Designing a minibinder against a HicB family antitoxin

The binder covers a surface of strands, a neighbouring helix and acidic loops on its target, a type II toxin-antitoxin system HicB family antitoxin from Endozoicomonas. All structures and binding effects described here are computed, and none is measured in a laboratory.

Target sequence: MGNIYQDVQKALEEALEFSKGTDTRAIVHNKQRNPKVPTEDYGKQAEATGATIMLFKVGIETPRDSETAYGIIIPALCNDLYTTVSAADTFDEIVPMAREVAQLMMEEMTASGDFDLTTIIRANQQDYRNNPEYADFDQWIEVEIEF

Starting binder, 93 residues: HLSFLERLEIPEDPEDREALIALFRALREIARRMEEEGNNRELSFQFRRVLRDFLRRNPRFREYSLELVEGMNEIMRDEDRERYIEEIIERLQ

Structure prediction before any mutation:
Amino acid sequence: MGNIYQDVQKALEEALEFSKGTDTRAIVHNKQRNPKVPTEDYGKQAEATGATIMLFKVGIETPRDSETAYGIIIPALCNDLYTTVSAADTFDEIVPMAREVAQLMMEEMTASGDFDLTTIIRANQQDYRNNPEYADFDQWIEVEIEF
Amino acid sequence: HLSFLERLEIPEDPEDREALIALFRALREIARRMEEEGNNRELSFQFRRVLRDFLRRNPRFREYSLELVEGMNEIMRDEDRERYIEEIIERLQ
Repeated sequence: MGNIYQDVQKALEEALEFSKGTDTRAIVHNKQRNPKVPTEDYGKQAEATGATIMLFKVGIETPRDSETAYGIIIPALCNDLYTTVSAADTFDEIVPMAREVAQLMMEEMTASGDFDLTTIIRANQQDYRNNPEYADFDQWIEVEIEF
Repeated sequence: HLSFLERLEIPEDPEDREALIALFRALREIARRMEEEGNNRELSFQFRRVLRDFLRRNPRFREYSLELVEGMNEIMRDEDRERYIEEIIERLQ
């Protein structure tokens, strides 16, 4: 808990710098070499066209024993008003669970007037793997989410 | 539509009820601090951490994870978070 304020301040400063002089890009150059992500259809989309599609960074906490599930967090969809976390019993369920909770959350944000795409884009550009407040998440994947 | 409090199913298993009561008691303490200090990034992080740890350590609640997350968001947006959580705890007891 001790570094949460510093991490949030850093995220805000990075978002501001991106907005000043360059377009904001959700550039994700992961070669899908992240460990053991199932082929649960990262590249497949809903058949709707014209929808917004973005890669979301998803943190995974691997179980240490048979009585613990995988933990899931989507930091771009977490703030003072929203908590976007989930859990899965198996690795194969992580991507579907992350998509489902993310879509639910963005629907709630939209309905409540709290949806801020610019902030979400900036959050998805951060490096959570090296952020000490997210040290419990030992794996990070990117999940395509249509909204 | 129905609020989380109205949708809440009370578990028949006493251990499950105790686990949910423990969750909401922890969340109530954070909500009390939010009321006293104003919500801030540290308190919101603690709120998320409590929920995440609960879901991770209680796999039997995985089927209800979306409902719990939805309920947490309703609590976070409510004008009186502590009172809402107190009503949830009373329903579970």

The binder meets the target mainly through helices 2 and 3 and the loop between them. Each step alters the parent, meaning the best design so far. Residues belong to the binder unless marked as the target's.

Step 1. In helix 2, L55 rests against target S86; in helix 3, M76 touches target D80, L81 and Y82. What do L55->R and M76->K do together?

Prediction: They are predicted to weaken binding, so the parent stays. No reliable pose emerges. Charge may disrupt packing at either site, but the two effects cannot be separated.

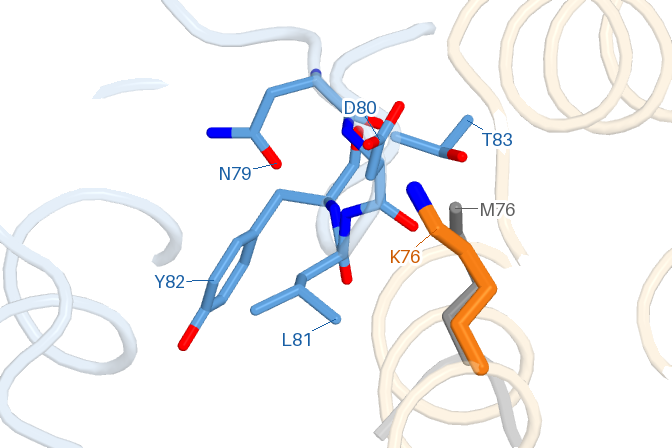
M76->K, overlaid on the parent's pose near target D80, L81 and Y82, with the old side chain gray, the new orange and target residues blue. In every panel, a dashed line is a polar contact in that particular model; a bond that most other predictions lack is treated as absent in the text.

Step 2. Loop residue N39 hydrogen-bonds to the backbone of target D80, while L66 in helix 3 contacts target E100 and V101. How do N39->H and L66->M fare?

Prediction: Predicted binding is about the same, and neither is kept. H39 touches target D80 without the hydrogen bond, and M66 additionally reaches target L104. Gains and losses may cancel.

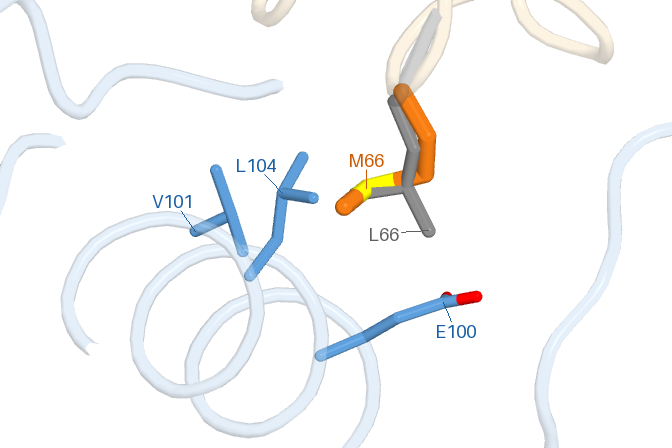
L66->M beside target E100, V101 and L104.

Step 3. R48 in helix 2 lies against target C78 and T83 and hydrogen-bonds to the backbone of target N79. What follows the charge reversal R48->E?

Prediction: Predicted binding is stronger, and E48 is kept. It retains the packing but loses the hydrogen bond. The binder shifts, bringing F45 against target Y134 and R52 against target G71, which may explain the gain.

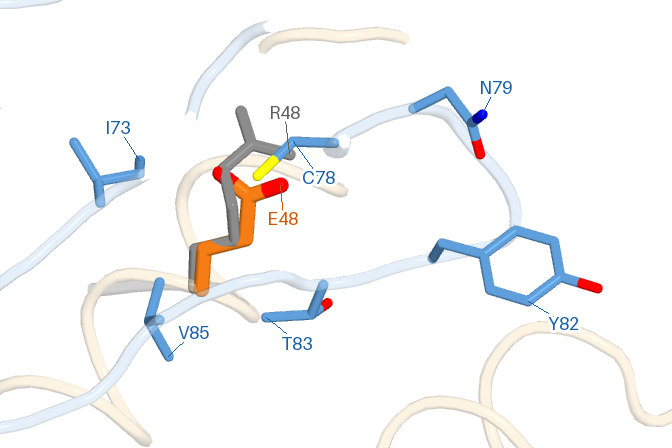
R48->E among target C78, N79 and T83.

Step 4. L66 now sits against target E100, V101 and L104. What happens with L66->R?

Prediction: This substitution is predicted to weaken binding greatly, so leucine stays. The variant cannot be placed with confidence. The largely nonpolar patch probably accommodates leucine or methionine more readily than a charged group.

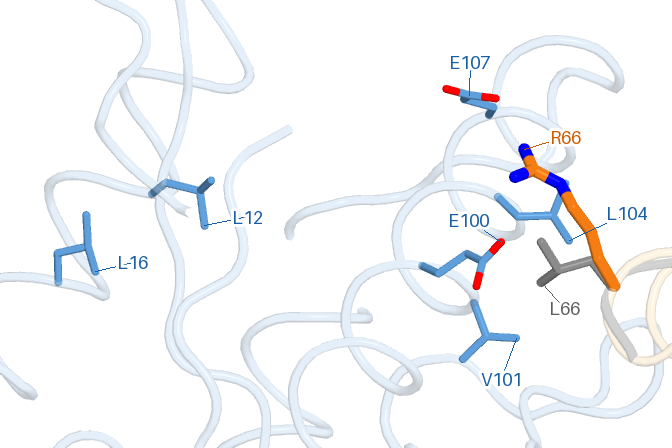
L66->R near target E100, V101 and L104.

Step 5. Loop residue N40 and R41 in helix 2 only graze target D80. Do N40->A and R41->K make a difference?

Prediction: Predicted binding is weaker, and both are dropped. The new residues still just brush target D80, so local contacts explain little. A shift that separates F45 from target Y134 may contribute.

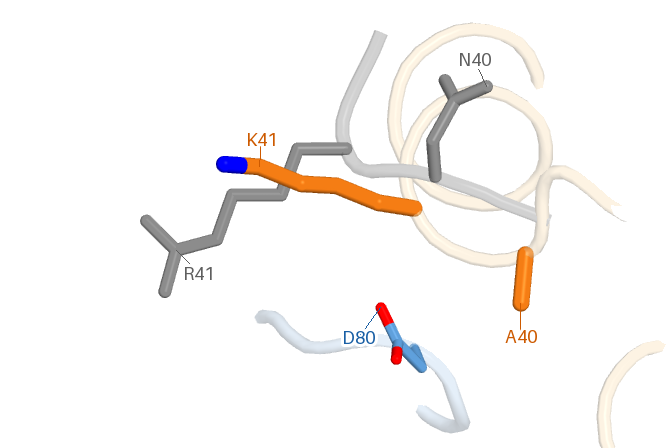
N40->A and R41->K beside target D80.

Step 6. M72 in helix 3 leans on target T83. What comes of shortening it with M72->V?

Prediction: Predicted binding is much stronger, and V72 joins the parent. Valine hardly reaches target T83, but N73 now packs there and S44 meets target D80. The smaller side chain may let its neighbours settle, though the contacts do not fully explain so large a gain.

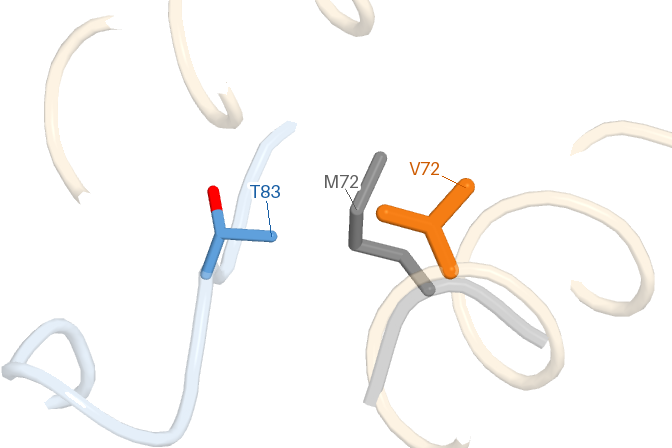
M72->V next to target T83.

Step 7. S44 in helix 2 now touches target D80. How does S44->N compare?

Prediction: It is predicted to strengthen binding and is carried forward. N44 keeps the contact and adds a hydrogen bond to target D80, probably because its amide reaches farther than serine's hydroxyl.

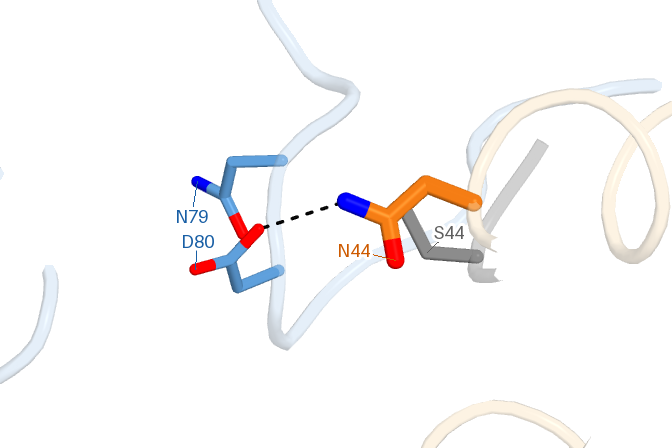
S44->N beside target N79 and D80.

Step 8. E70 in helix 3 contacts target L104 and lies near the like charge of target E108. What does E70->F bring?

Prediction: Predicted binding is essentially unchanged, so the parent stands. The ring touches target L104, M105 and E108, but E48 loses contact with target T83 as the binder shifts, perhaps offsetting the added packing.

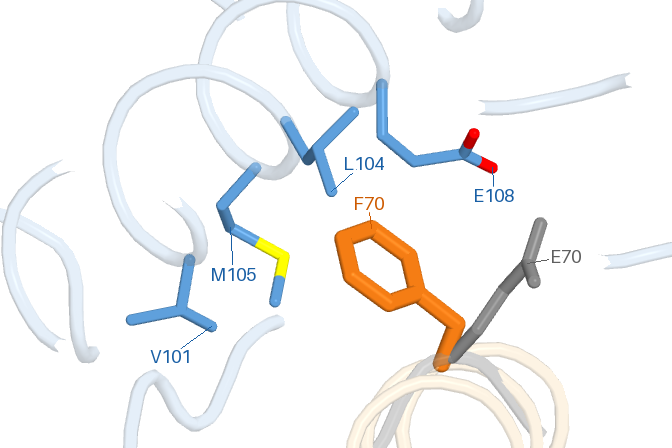
E70->F near target L104, M105 and E108.

Step 9. L51 in helix 2 touches target V85. N73 in helix 3 fits against target Y82, T83 and M105, hydrogen-bonding to the backbone of target T83. What about L51->I with N73->W?

Prediction: The pair is predicted to weaken binding sharply and is discarded. I51 still meets target V85, but W73 retains only target Y82, and R77 loses its salt bridge to target E108. The bulky tryptophan is the likelier cause, though it is not tested alone.

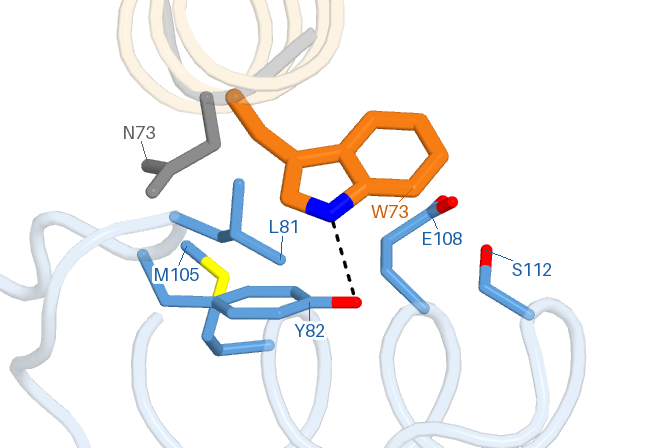
N73->W among target Y82, M105 and E108.

Step 10. R77 in helix 3 lies along target L81 and Y82 and forms a salt bridge with target E108. What is the effect of R77->M?

Prediction: Predicted binding is far weaker, and arginine remains. Of those partners, methionine keeps only target Y82, suggesting that arginine's charge and reach both matter.

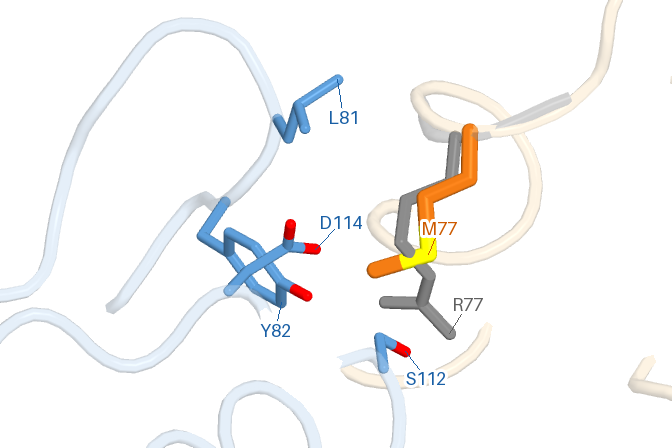
R77->M beside target L81 and Y82.

Step 11. R56 in helix 2 forms a salt bridge with target E61, touches target Y70 and G71, and hydrogen-bonds to the backbone of target A69. How does R56->H fare?

Prediction: Histidine is predicted to weaken binding greatly and is not kept. It touches target E61 and T68 and preserves the bonds to target A69, so the missing salt bridge is a likely cause.

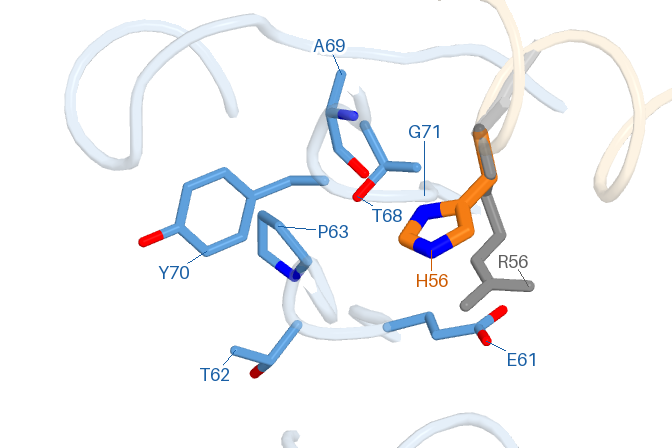
R56->H near target E61, T68 and A69.

Step 12. Loop residue R62 touches target A69 and forms a salt bridge with target D89. V69 in helix 3 skims target T83, V85, V101 and M105. What follows R62->E with V69->F?

Prediction: Predicted binding is much weaker, with no dependable pose, and the parent stays. Glutamate may repel target D89, phenylalanine may crowd the interface, or both.

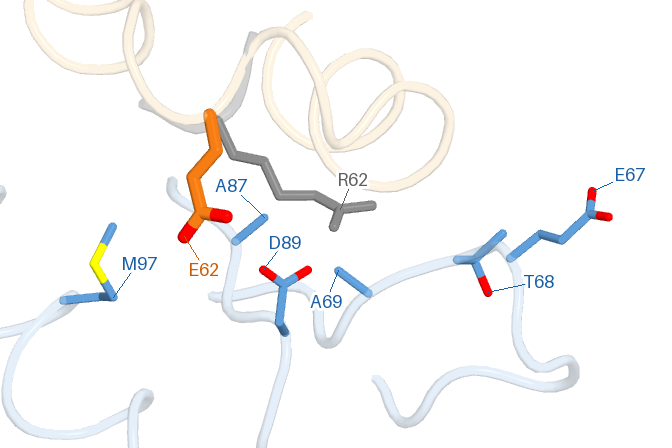
R62->E, overlaid on the parent's pose near target A69 and D89.

Step 13. N73 bonds to the backbone of target T83 and touches target Y82 and M105. What does N73->Y do?

Prediction: It is predicted to weaken binding sharply, so asparagine stays. Tyrosine contacts target Y82 and E108 and hydrogen-bonds to target S112, but the backbone bond disappears and R77 leaves target L81 and Y82. As in step 9, a large ring seems to disturb a close fit.

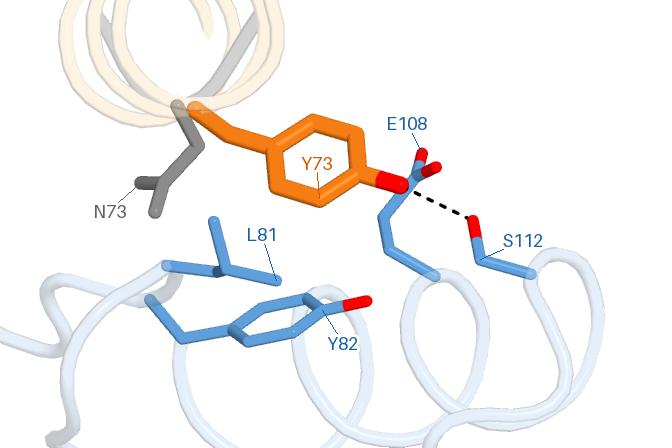
N73->Y among target Y82, E108 and S112.

Step 14. R52 in helix 2 forms salt bridges with target E61 and D136 and contacts target G71, V85 and F137. What happens with R52->N?

Prediction: Predicted binding is far weaker, and R52 is retained. The short, neutral asparagine touches only target V85. R49 picks up a salt bridge to target E61, apparently too little to replace the two lost.

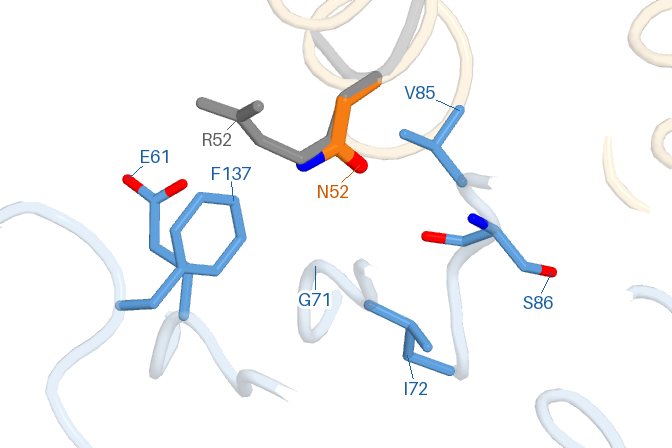
R52->N near target E61, V85 and F137.

Step 15. R52 bridges target E61 and D136, and L55 rests on target S86. What if R52->N comes with L55->K?

Prediction: Together they are predicted to weaken binding greatly, and neither is kept. The pose is uncertain. Lysine seems unable to stand in for the lost charge, but its own effect is unclear because R52->N is already costly.

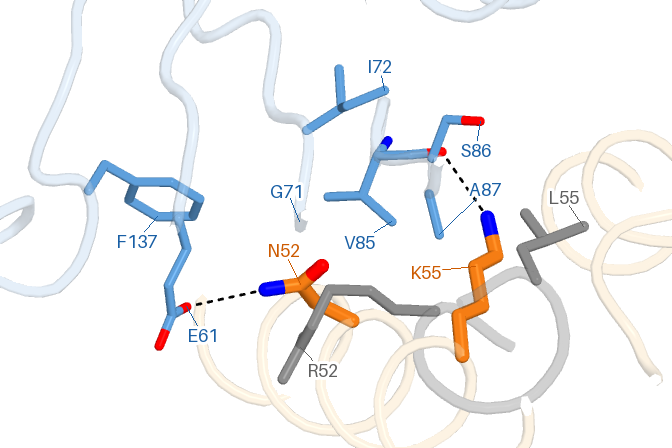
R52->N and L55->K near target E61, V85 and S86.

Step 16. R77 touches target L81 and Y82 and pairs with target E108. How does R77->Y compare?

Prediction: Predicted binding is weaker, leaving the parent in place. Tyrosine loses the salt bridge but keeps both packing partners, touches target S112 and hydrogen-bonds to target D114. That may be why it costs less than methionine.

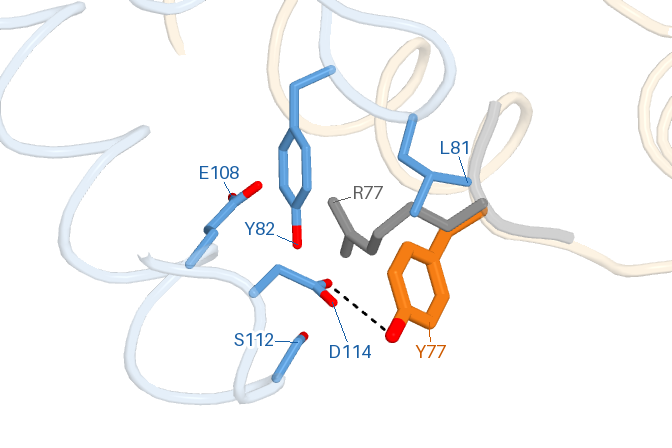
R77->Y among target L81, Y82, S112 and D114.

Step 17. E70 touches target L104 close to target E108, and M76 now lies against target L81, Y82 and T83. What do E70->R and M76->Q do?

Prediction: They are predicted to strengthen binding, and both are kept. R70 still touches target L104 and forms a salt bridge with target E108. Q76 hydrogen-bonds to the backbones of target N79, D80 and T83, and to that threonine's side chain. Both plausibly help by satisfying polar groups, but neither is tested alone.

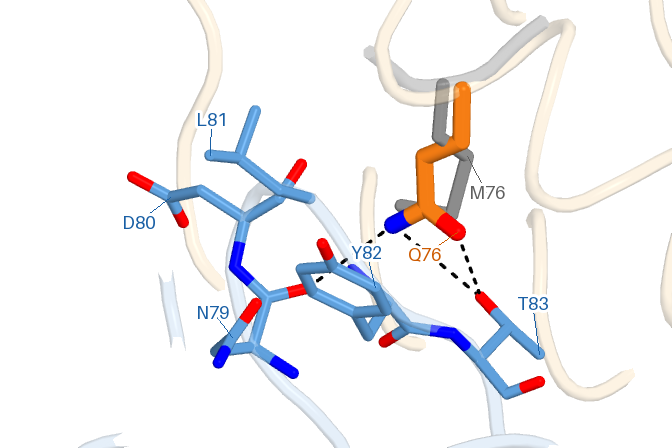
M76->Q beside target N79, D80 and T83.

Step 18. R56 pairs with target E61, touches target G71 and bonds to the backbone of target A69. What results from R56->F?

Prediction: Predicted binding is much weaker, so arginine stays. The ring touches target E61, T68 and Y70, but loses the salt bridge and the side chain's hydrogen bond to target A69. As with histidine, packing apparently cannot replace the charge.

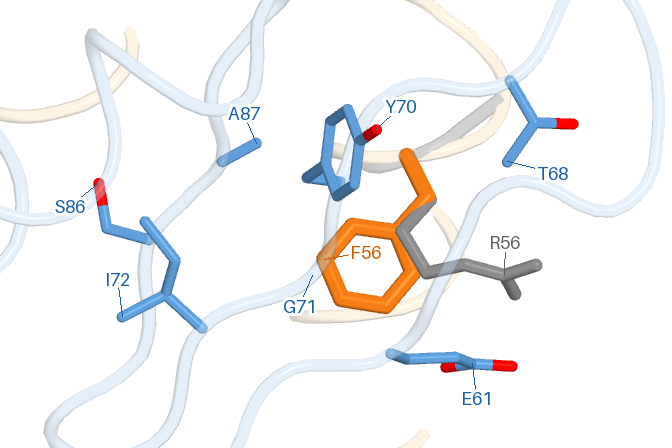
R56->F near target E61, T68 and Y70.

The best design comes from step 17 and carries S44->N, R48->E, E70->R, M72->V and M76->Q. Its predicted binding is much stronger than the starting binder's, and its interface is modelled with confidence.

Final sequence: HLSFLERLEIPEDPEDREALIALFRALREIARRMEEEGNNRELNFQFERVLRDFLRRNPRFREYSLELVRGVNEIQRDEDRERYIEEIIERLQ

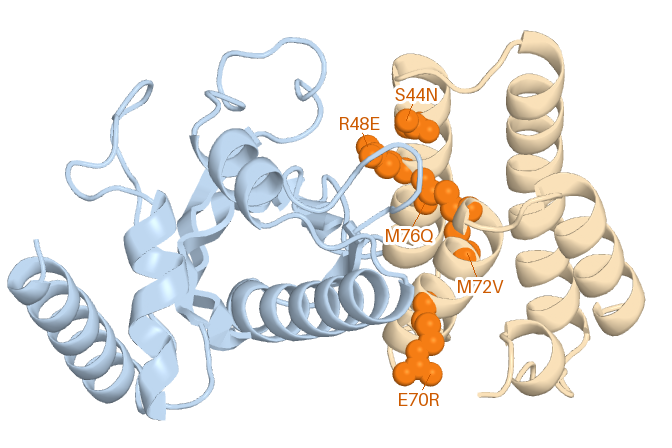
The final complex, with the target pale blue, the binder pale orange and substituted side chains as orange spheres.

The predictions favor arginines that reach the target's acidic residues: R52 for target E61 and D136, R56 for target E61, and R77 for target E108. R62 and R70 fit this pattern, though the evidence for them comes from paired substitutions. Positive charge is not favored everywhere: position 48 prefers glutamate to arginine, and position 66 prefers a nonpolar side chain against target V101 and L104.

Along the target's stretch from N79 to T83, the predictions favor hydrogen-bonding amides, namely N44, N73 and probably Q76, with a small valine at position 72. Nearby, L51 and L55 supply packing against target V85 and S86. The changes to avoid, by these predictions, are large rings at position 73, arginine at 66, and the loss of arginine at 52, 56 or 77.